An exposed strand edge poses a double chemical problem: a binder must satisfy its backbone hydrogen bonds while fitting side chains among the surrounding aromatic and polar groups. The target here, an SCP domain-containing protein from Halalkalibacillus sediminis, presents such an edge to a 74-residue minibinder.

Target sequence: MSKDFSDYVVNENYTHVGVGYEEGGEYGHYWTVYFIEHQPEENIQSFEKEVFHLVNERREEHGLEPLKYDFELANVAREKSRDMRDSEYFAHESPNYGPPHEMINQFDIPNSGSAENIAAGQRTPEEVMEGWMNSDGHRANILHEDLTHIGVGYTQGGPYRTYWTQMFVRR

Starting binder: MSLDEYFESDDPDEVLREIQENGGDYIIQASEYRFEDDEKDEWIYITEVYVTDKDGEELFRYTGTRREPKKKKR

Modelled complex:
């Protein structure tokens, strides 16, 4: 599948901007090598973006409007993943921020309702999305017609090696 | 199903704590959805917790619903 290089324009803090290029061309391996040398932040954001794309793929299959990506909500979701990693817990209620709706409100994210899916241990976006879609409650959040925005947070480390957060709001 | 016999508690927070304390290679996921009940001035929470081993074998599943008054959030 070819990718639009605009997916890379919003790279935060990345020290080099990669050349936009469709997969499958003769430059495919060059693109990969270039990112490997500057990889930590790019790999995290790439996984977060892929989870977002997979969510909207599933929503389209069910006749739902796509969710809009909210970068401020994604910052909150990433902080939740880091909070679980660094404080070594796995729960919706954070010892530092409280339950998800309180955390979302503390970061001034406008909403009239919210949802959260969390996971730990999965190695790829495809693995975590499969797990979530095979669970009625997690799937219901992903396919909820009243939610309008999503942010995704991914981090590595801690007891489970990976932590994943989807935060959803109705706006 | 006898998932309660696998863990001492059916409280998902206690199960997750027990799993963390004992270590091991678990795959875990949890969801929470919060929405308004238009008629009662309440928040409704729907939660699910799901735990498997590395091979995908289910070890624990919880689904629950709870309600809180919105006044609690002055």
């Amino acid at each position: 599948m070819s990718k639009d290089f605009s997916d890379y324009v919003v790279n935060e803090n990345y020290t080099h901007v990669g050349v936009g290029y469709e997969e499958g061309g003769e430059y495919g391996h060059y693109w990969t090598v270039y990112f490997i040398e500057h990889q930590p932040e790019e790999n995290i954001q790439s996984f977060e973006k892929e989870v977002f794309h997979l969510v909207n793929e599933r929503r389209e299959e069910h006749g739902l409007e796509p969710l809009k990506y909210d970068f401020e909500l994604a910052n909150v979701a990433r902080e939740k993943s880091r909070d679980m990693r660094d404080s070594e817990y796995f729960a919706h209620e954070s010892p530092n921020y409280g339950p998800p709706h309180e955390m979302i409100n503390q970061f001034d994210i406008p909403n009239s309702g919210s949802a959260e899916n969390i996971a730990a241990g999965q190695r790829t976006p495809e693995e975590v999305m499969e797990g979530w879609m095979n669970s009625d409650g997690h799937r219901a959040n992903i396919l909820h017609e009243d939610l309008t925005h999503i942010g995704v947070g991914y981090t590595q480390g801690g007891p489970y090696r990976t932590y994943w957060t989807q935060m959803f709001v109705r706006r | 199903m006898s998932l309660d016999e696998y863990f001492e508690s059916d409280d998902p927070d206690e199960v997750l704590r027990e799993i963390q304390e004992n270590g091991g290679d678990y795959i875990i996921q949890a969801s929470e959805y919060r929405f308004e009940d238009d008629e009662k001035d309440e928040w409704i929470y729907i939660t699910e917790v799901y735990v498997t081993d590395k091979d995908g074998e289910e070890l624990f599943r919880y689904t629950g619903t709870r309600r809180e008054p919105k006044k609690k959030k002055r």

The binder's first strand pairs with the target backbone, I28 with target A120, A30 with I118, E32 with E116 and R34 with S114. Below, residues numbered up to 74 belong to the binder, and all higher numbers to the target. Every structure and outcome here comes from computational prediction, and none has been measured. Each mutant is built on and compared with the current lead, the best design so far.

## Positions 27 and 33

What do I27Y and Y33L do to the strength of the complex? They are predicted to strengthen it greatly. On the first strand, I27 touches only target Q122, whereas Y27 lies against G121, Q122 and E127 and hydrogen bonds to R123 and E127. L33 stays against target H144 but gives up the old tyrosine's hydrogen bond to it and contacts with A115 and L147. Elsewhere, binder D25 gains a salt bridge to R161, and Y50 meets S135.

A ring with a polar tip plausibly suits the polar patch around position 27, though neither change is tested alone. Both are carried forward.

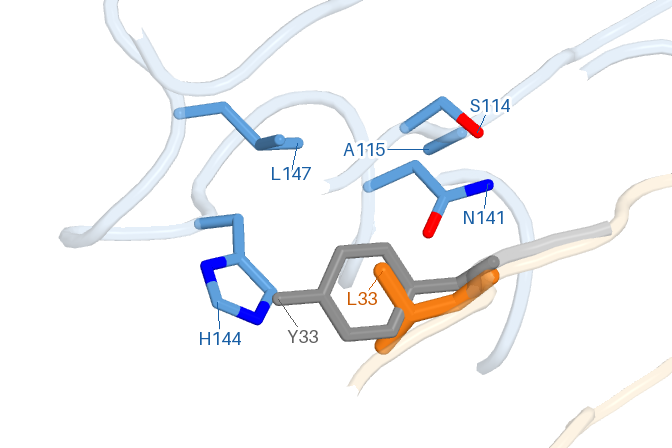
Y33L beside target A115, H144 and L147, with the old side chain gray, the new one orange and target residues blue. Each close-up shows one of several predicted models, with close polar atoms joined by dashes; a bond that most other predictions lack is treated as absent in the text.

## Positions 28, 34 and 48

What happens to affinity when I28W, R34T and E48N are introduced? Predicted affinity falls sharply. In the current lead, I28 nestles among target F90, A120 and Y160, R34 hydrogen bonds to H101, and second-strand E48 bonds to S135 and the backbone of G137 and H138. The mutant cannot be placed reliably, so its contacts are unknown. Tryptophan may be too bulky, or the two shorter side chains may fall short of their partners.

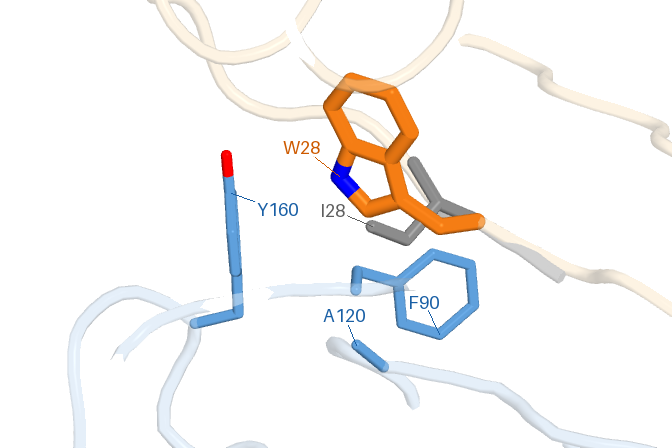
I28W with target F90, A120 and Y160.

## Position 29

Is binding lower or higher after Q29M? Higher, in the prediction. Methionine keeps glutamine's contacts with target A119, G131, W132 and H138 but loses its hydrogen bond to the G131 backbone, and the D25 salt bridge also goes. A flexible, nonpolar chain of similar size probably suits this largely nonpolar pocket better than an amide. This mutant becomes the current lead.

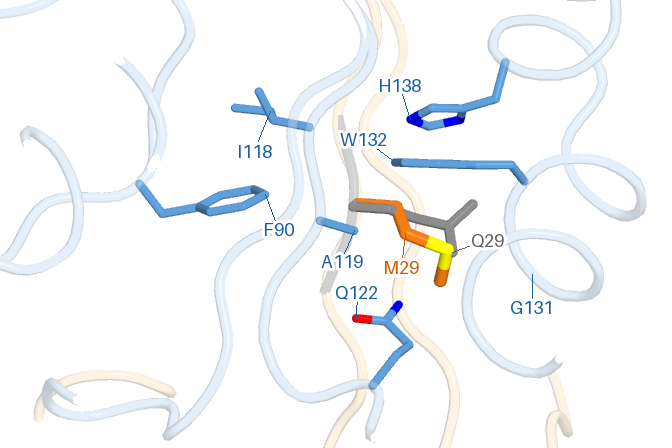
Q29M with target A119, G131, W132 and H138.

## Positions 30 and 32

Do A30G and E32I make a better, worse or equivalent binder? A far worse one, as modelled. The strands still pair, but G30 loses alanine's packing against target F90, H92 and I118. I32 stays against H92 and trades contact with P100 for E116. This pair alone cannot show which change costs more.

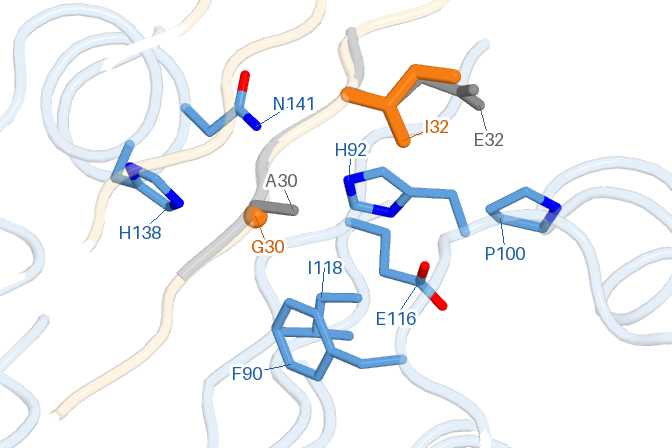
A30G and E32I with target F90, H92, P100, E116 and I118.

## Position 30

What does A30G alone do to the complex? It weakens the predicted binding greatly. Backbone hydrogen bonds to target I118 and H138 survive, but the methyl group's packing is gone, and binder I28 no longer packs against A120. Glycine probably leaves a gap and loosens the strand. This change suffices for a large loss.

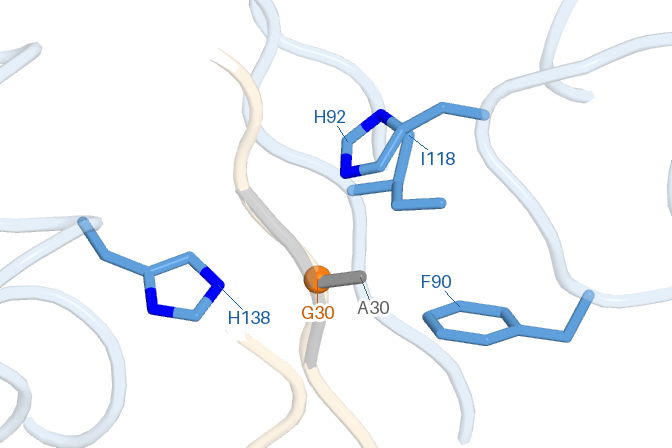
A30G with target F90, H92, I118 and H138.

## Positions 25 and 30

How does affinity respond to D25E with A30G? Computed affinity drops steeply. D25 sits in a loop without lasting target contact, while A30 is packed into the interface. No trustworthy bound arrangement emerges for the mutant. The glycine could explain the loss, leaving the effect of D25E unknown.

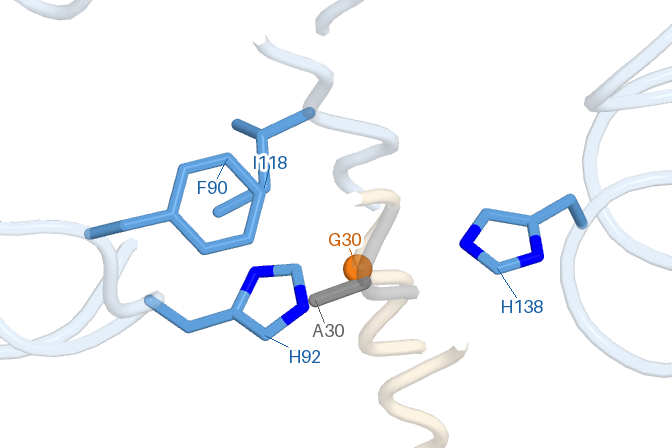
A30G beside target F90, H92, I118 and H138.

## Isoleucine at position 32

Is binding lower or higher after E32I alone? It is predicted to be lower. Backbone hydrogen bonds to target H92, E116 and N141 persist, but the side chain leaves P100 for E116. Isoleucine branches close to the backbone and may lack the reach of glutamate.

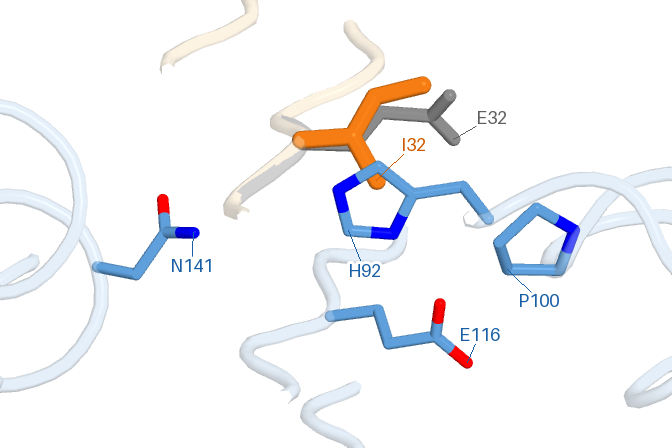
E32I with target H92, P100, E116 and N141.

## Threonine at position 32

Does E32T give a better, worse or equivalent binder? A worse one, by prediction. Threonine keeps the backbone bonds and the packing against target H92 but also loses P100, and a new contact between binder L33 and A115 does not compensate. Since polar and nonpolar replacements both suffer, glutamate's length or charge seems to matter more than polarity alone.

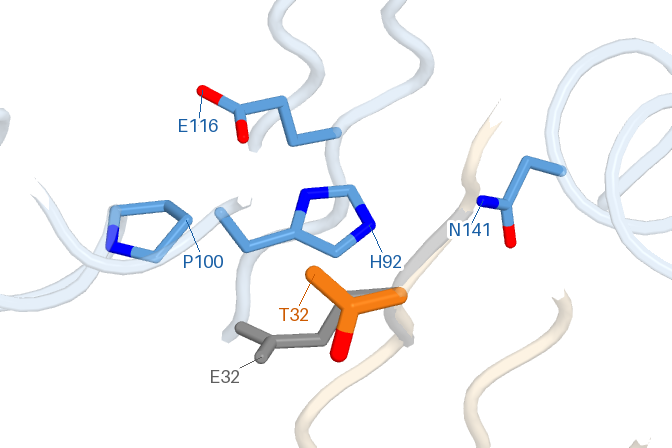
E32T with target H92, P100, E116 and N141.

## Positions 19, 34 and 48

What do I19M, R34Y and E48R do to the strength of the complex? They are expected to weaken it severely. In the current lead, I19 on the binder's helix touches target Y160, R34 bonds to H101, and E48 bonds to the backbone at G137 and H138. The mutant's placement is too uncertain to read contacts from. A carboxylate suits backbone NH groups near the start of a helix, so the charge reversal at 48 is one plausible cause.

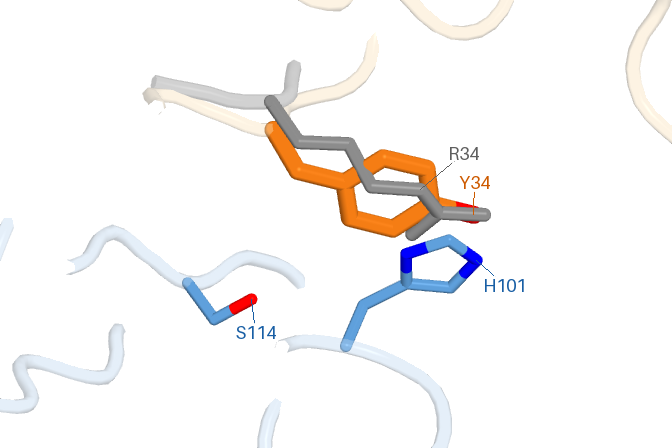
R34Y with target H101 and S114.

## Tryptophan at position 29

What happens to affinity with M29W? Modelled affinity falls a long way. Tryptophan retains methionine's neighbours, adds target Q122 and hydrogen bonds to the V128 backbone. However, binder I28 loses its packing against A120, and Y50 against S135. The rigid ring probably crowds the pocket and shifts the binder, outweighing its extra contacts.

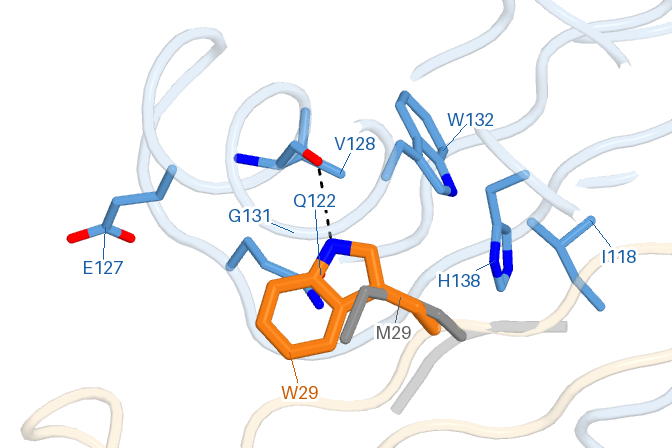
M29W with target Q122, V128, G131, W132 and H138.

## Positions 18, 44 and 62

Is binding lower or higher after E18Q, I44V and Y62W? Predicted binding is higher. These residues lie on the helix, second strand and third strand respectively, and none contacts the target consistently before or after. Binder D13 now settles against A91 and H92 and bonds to the H92 backbone. Meanwhile A30 loses contact with F90, and the hydrogen bonds from Q20 to E88 and from E32 to H92 disappear.

The helix may sit differently, but the contacts do not reveal which change helps. All three join the current lead.

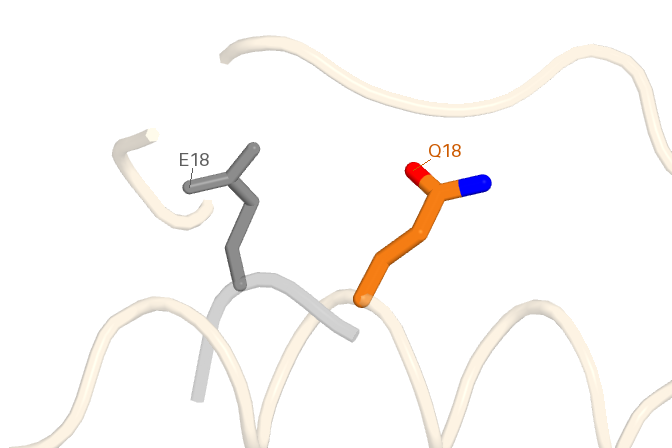
E18Q, with the old binder laid onto the new pose and no target residue near enough to draw.

## Positions 30, 32 and 46

Is the binder better, worse or equivalent with A30G, E32I and I46L? It is computed to be much worse. G30 loses packing against target H92 and I118, I32 exchanges P100 for E116, and the D13 contacts vanish. Position 46, on the second strand, has no regular target partner with either residue, so the first two changes are the likelier causes.

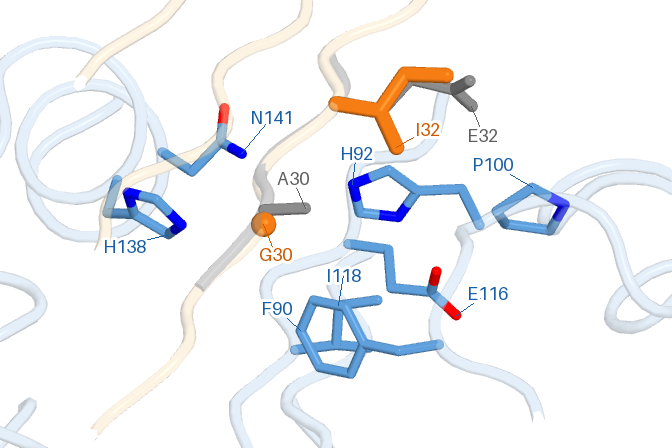
A30G and E32I beside target H92, P100, E116 and I118.

## Positions 27 and 31

What do Y27R and S31T do to the complex? They weaken it greatly in the prediction. R27 forms a salt bridge with target E127, but loses tyrosine's hydrogen bond to R123 and brings positive charge near R123 and R161. T31 keeps serine's contacts, touches G137 and adds hydrogen bonds to N117, N141 and the E116 backbone, while binder D13 disengages. Repulsion at 27 or crowding at 31 may outweigh the new bonds.

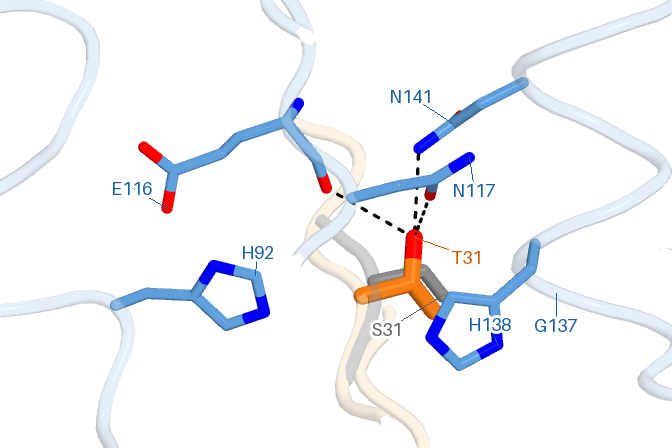
S31T with target E116, N117, G137, H138 and N141.

## Positions 30 and 32 revisited

What happens to affinity when A30G and E32I enter the updated lead? Predicted affinity again falls sharply. Packing of position 30 against target H92 and I118 is lost, as are the P100 contact at 32 and the D13 contacts. The changes at 18, 44 and 62 evidently do not make this pair tolerable.

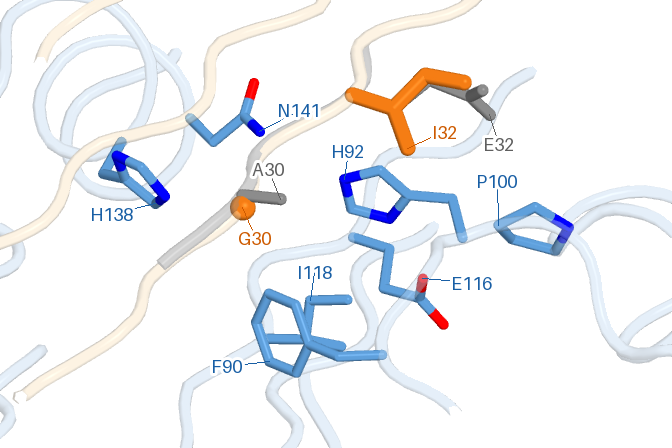
A30G and E32I among target H92, P100, E116 and I118.

## Positions 30 and 41

Is binding lower or higher after A30G and D41N? Lower, as computed. G30 keeps its backbone bonds but no longer packs against target H92 and I118, and D13 again lets go. Neither residue at second-strand position 41 holds a target contact. The loss is milder than in the other A30G mutants, for reasons the contacts do not show.

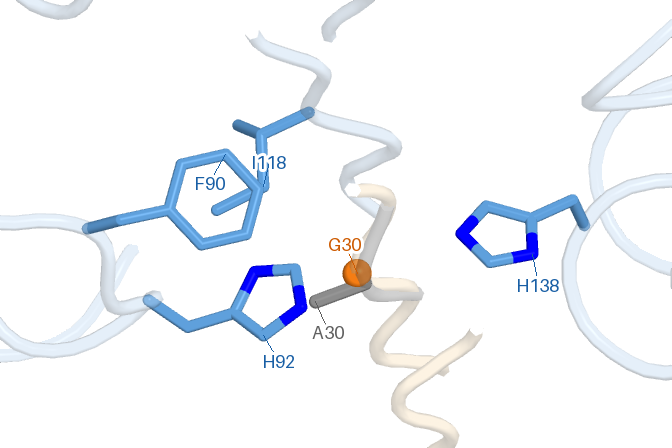
A30G among target F90, H92, I118 and H138.

## What this target wants

The best design carries E18Q, I27Y, Q29M, Y33L, I44V and Y62W, and is predicted to bind far better than the starting binder.

Final sequence: MSLDEYFESDDPDEVLRQIQENGGDYYIMASELRFEDDEKDEWVYITEVYVTDKDGEELFRWTGTRREPKKKKR

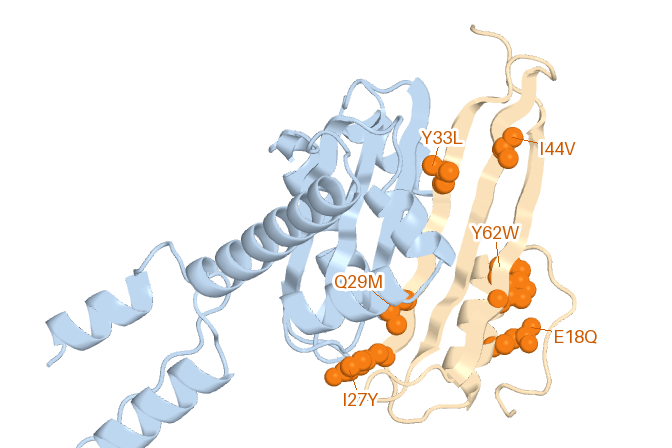
The final complex, with the target pale blue, the binder pale orange and side chains that differ from the start as orange spheres.

The predictions favor a binder strand, residues 27 to 34, that pairs with the target's edge and fits closely on both sides. Single changes give the firmest guidance: flexible, nonpolar methionine at 29 against target W132, alanine's methyl at 30 against H92 and I118, and a long glutamate at 32 reaching P100.

Combined changes support, less directly, tyrosine at 27 near target R123 and E127, aliphatic residues at 28 and 33, arginine at 34 beside H101, and a carboxylate at 48 near S135 and G137. Q18, V44 and W62 are favored as a group despite lying outside the interface.

The predictions argue against glycine at 30, tryptophan at 29 and short branched side chains at 32, and against R27 combined with T31. They also disfavor both sets of changes that replace R34 and E48 together. Extra hydrogen bonds alone are no assurance of better predicted binding at this site.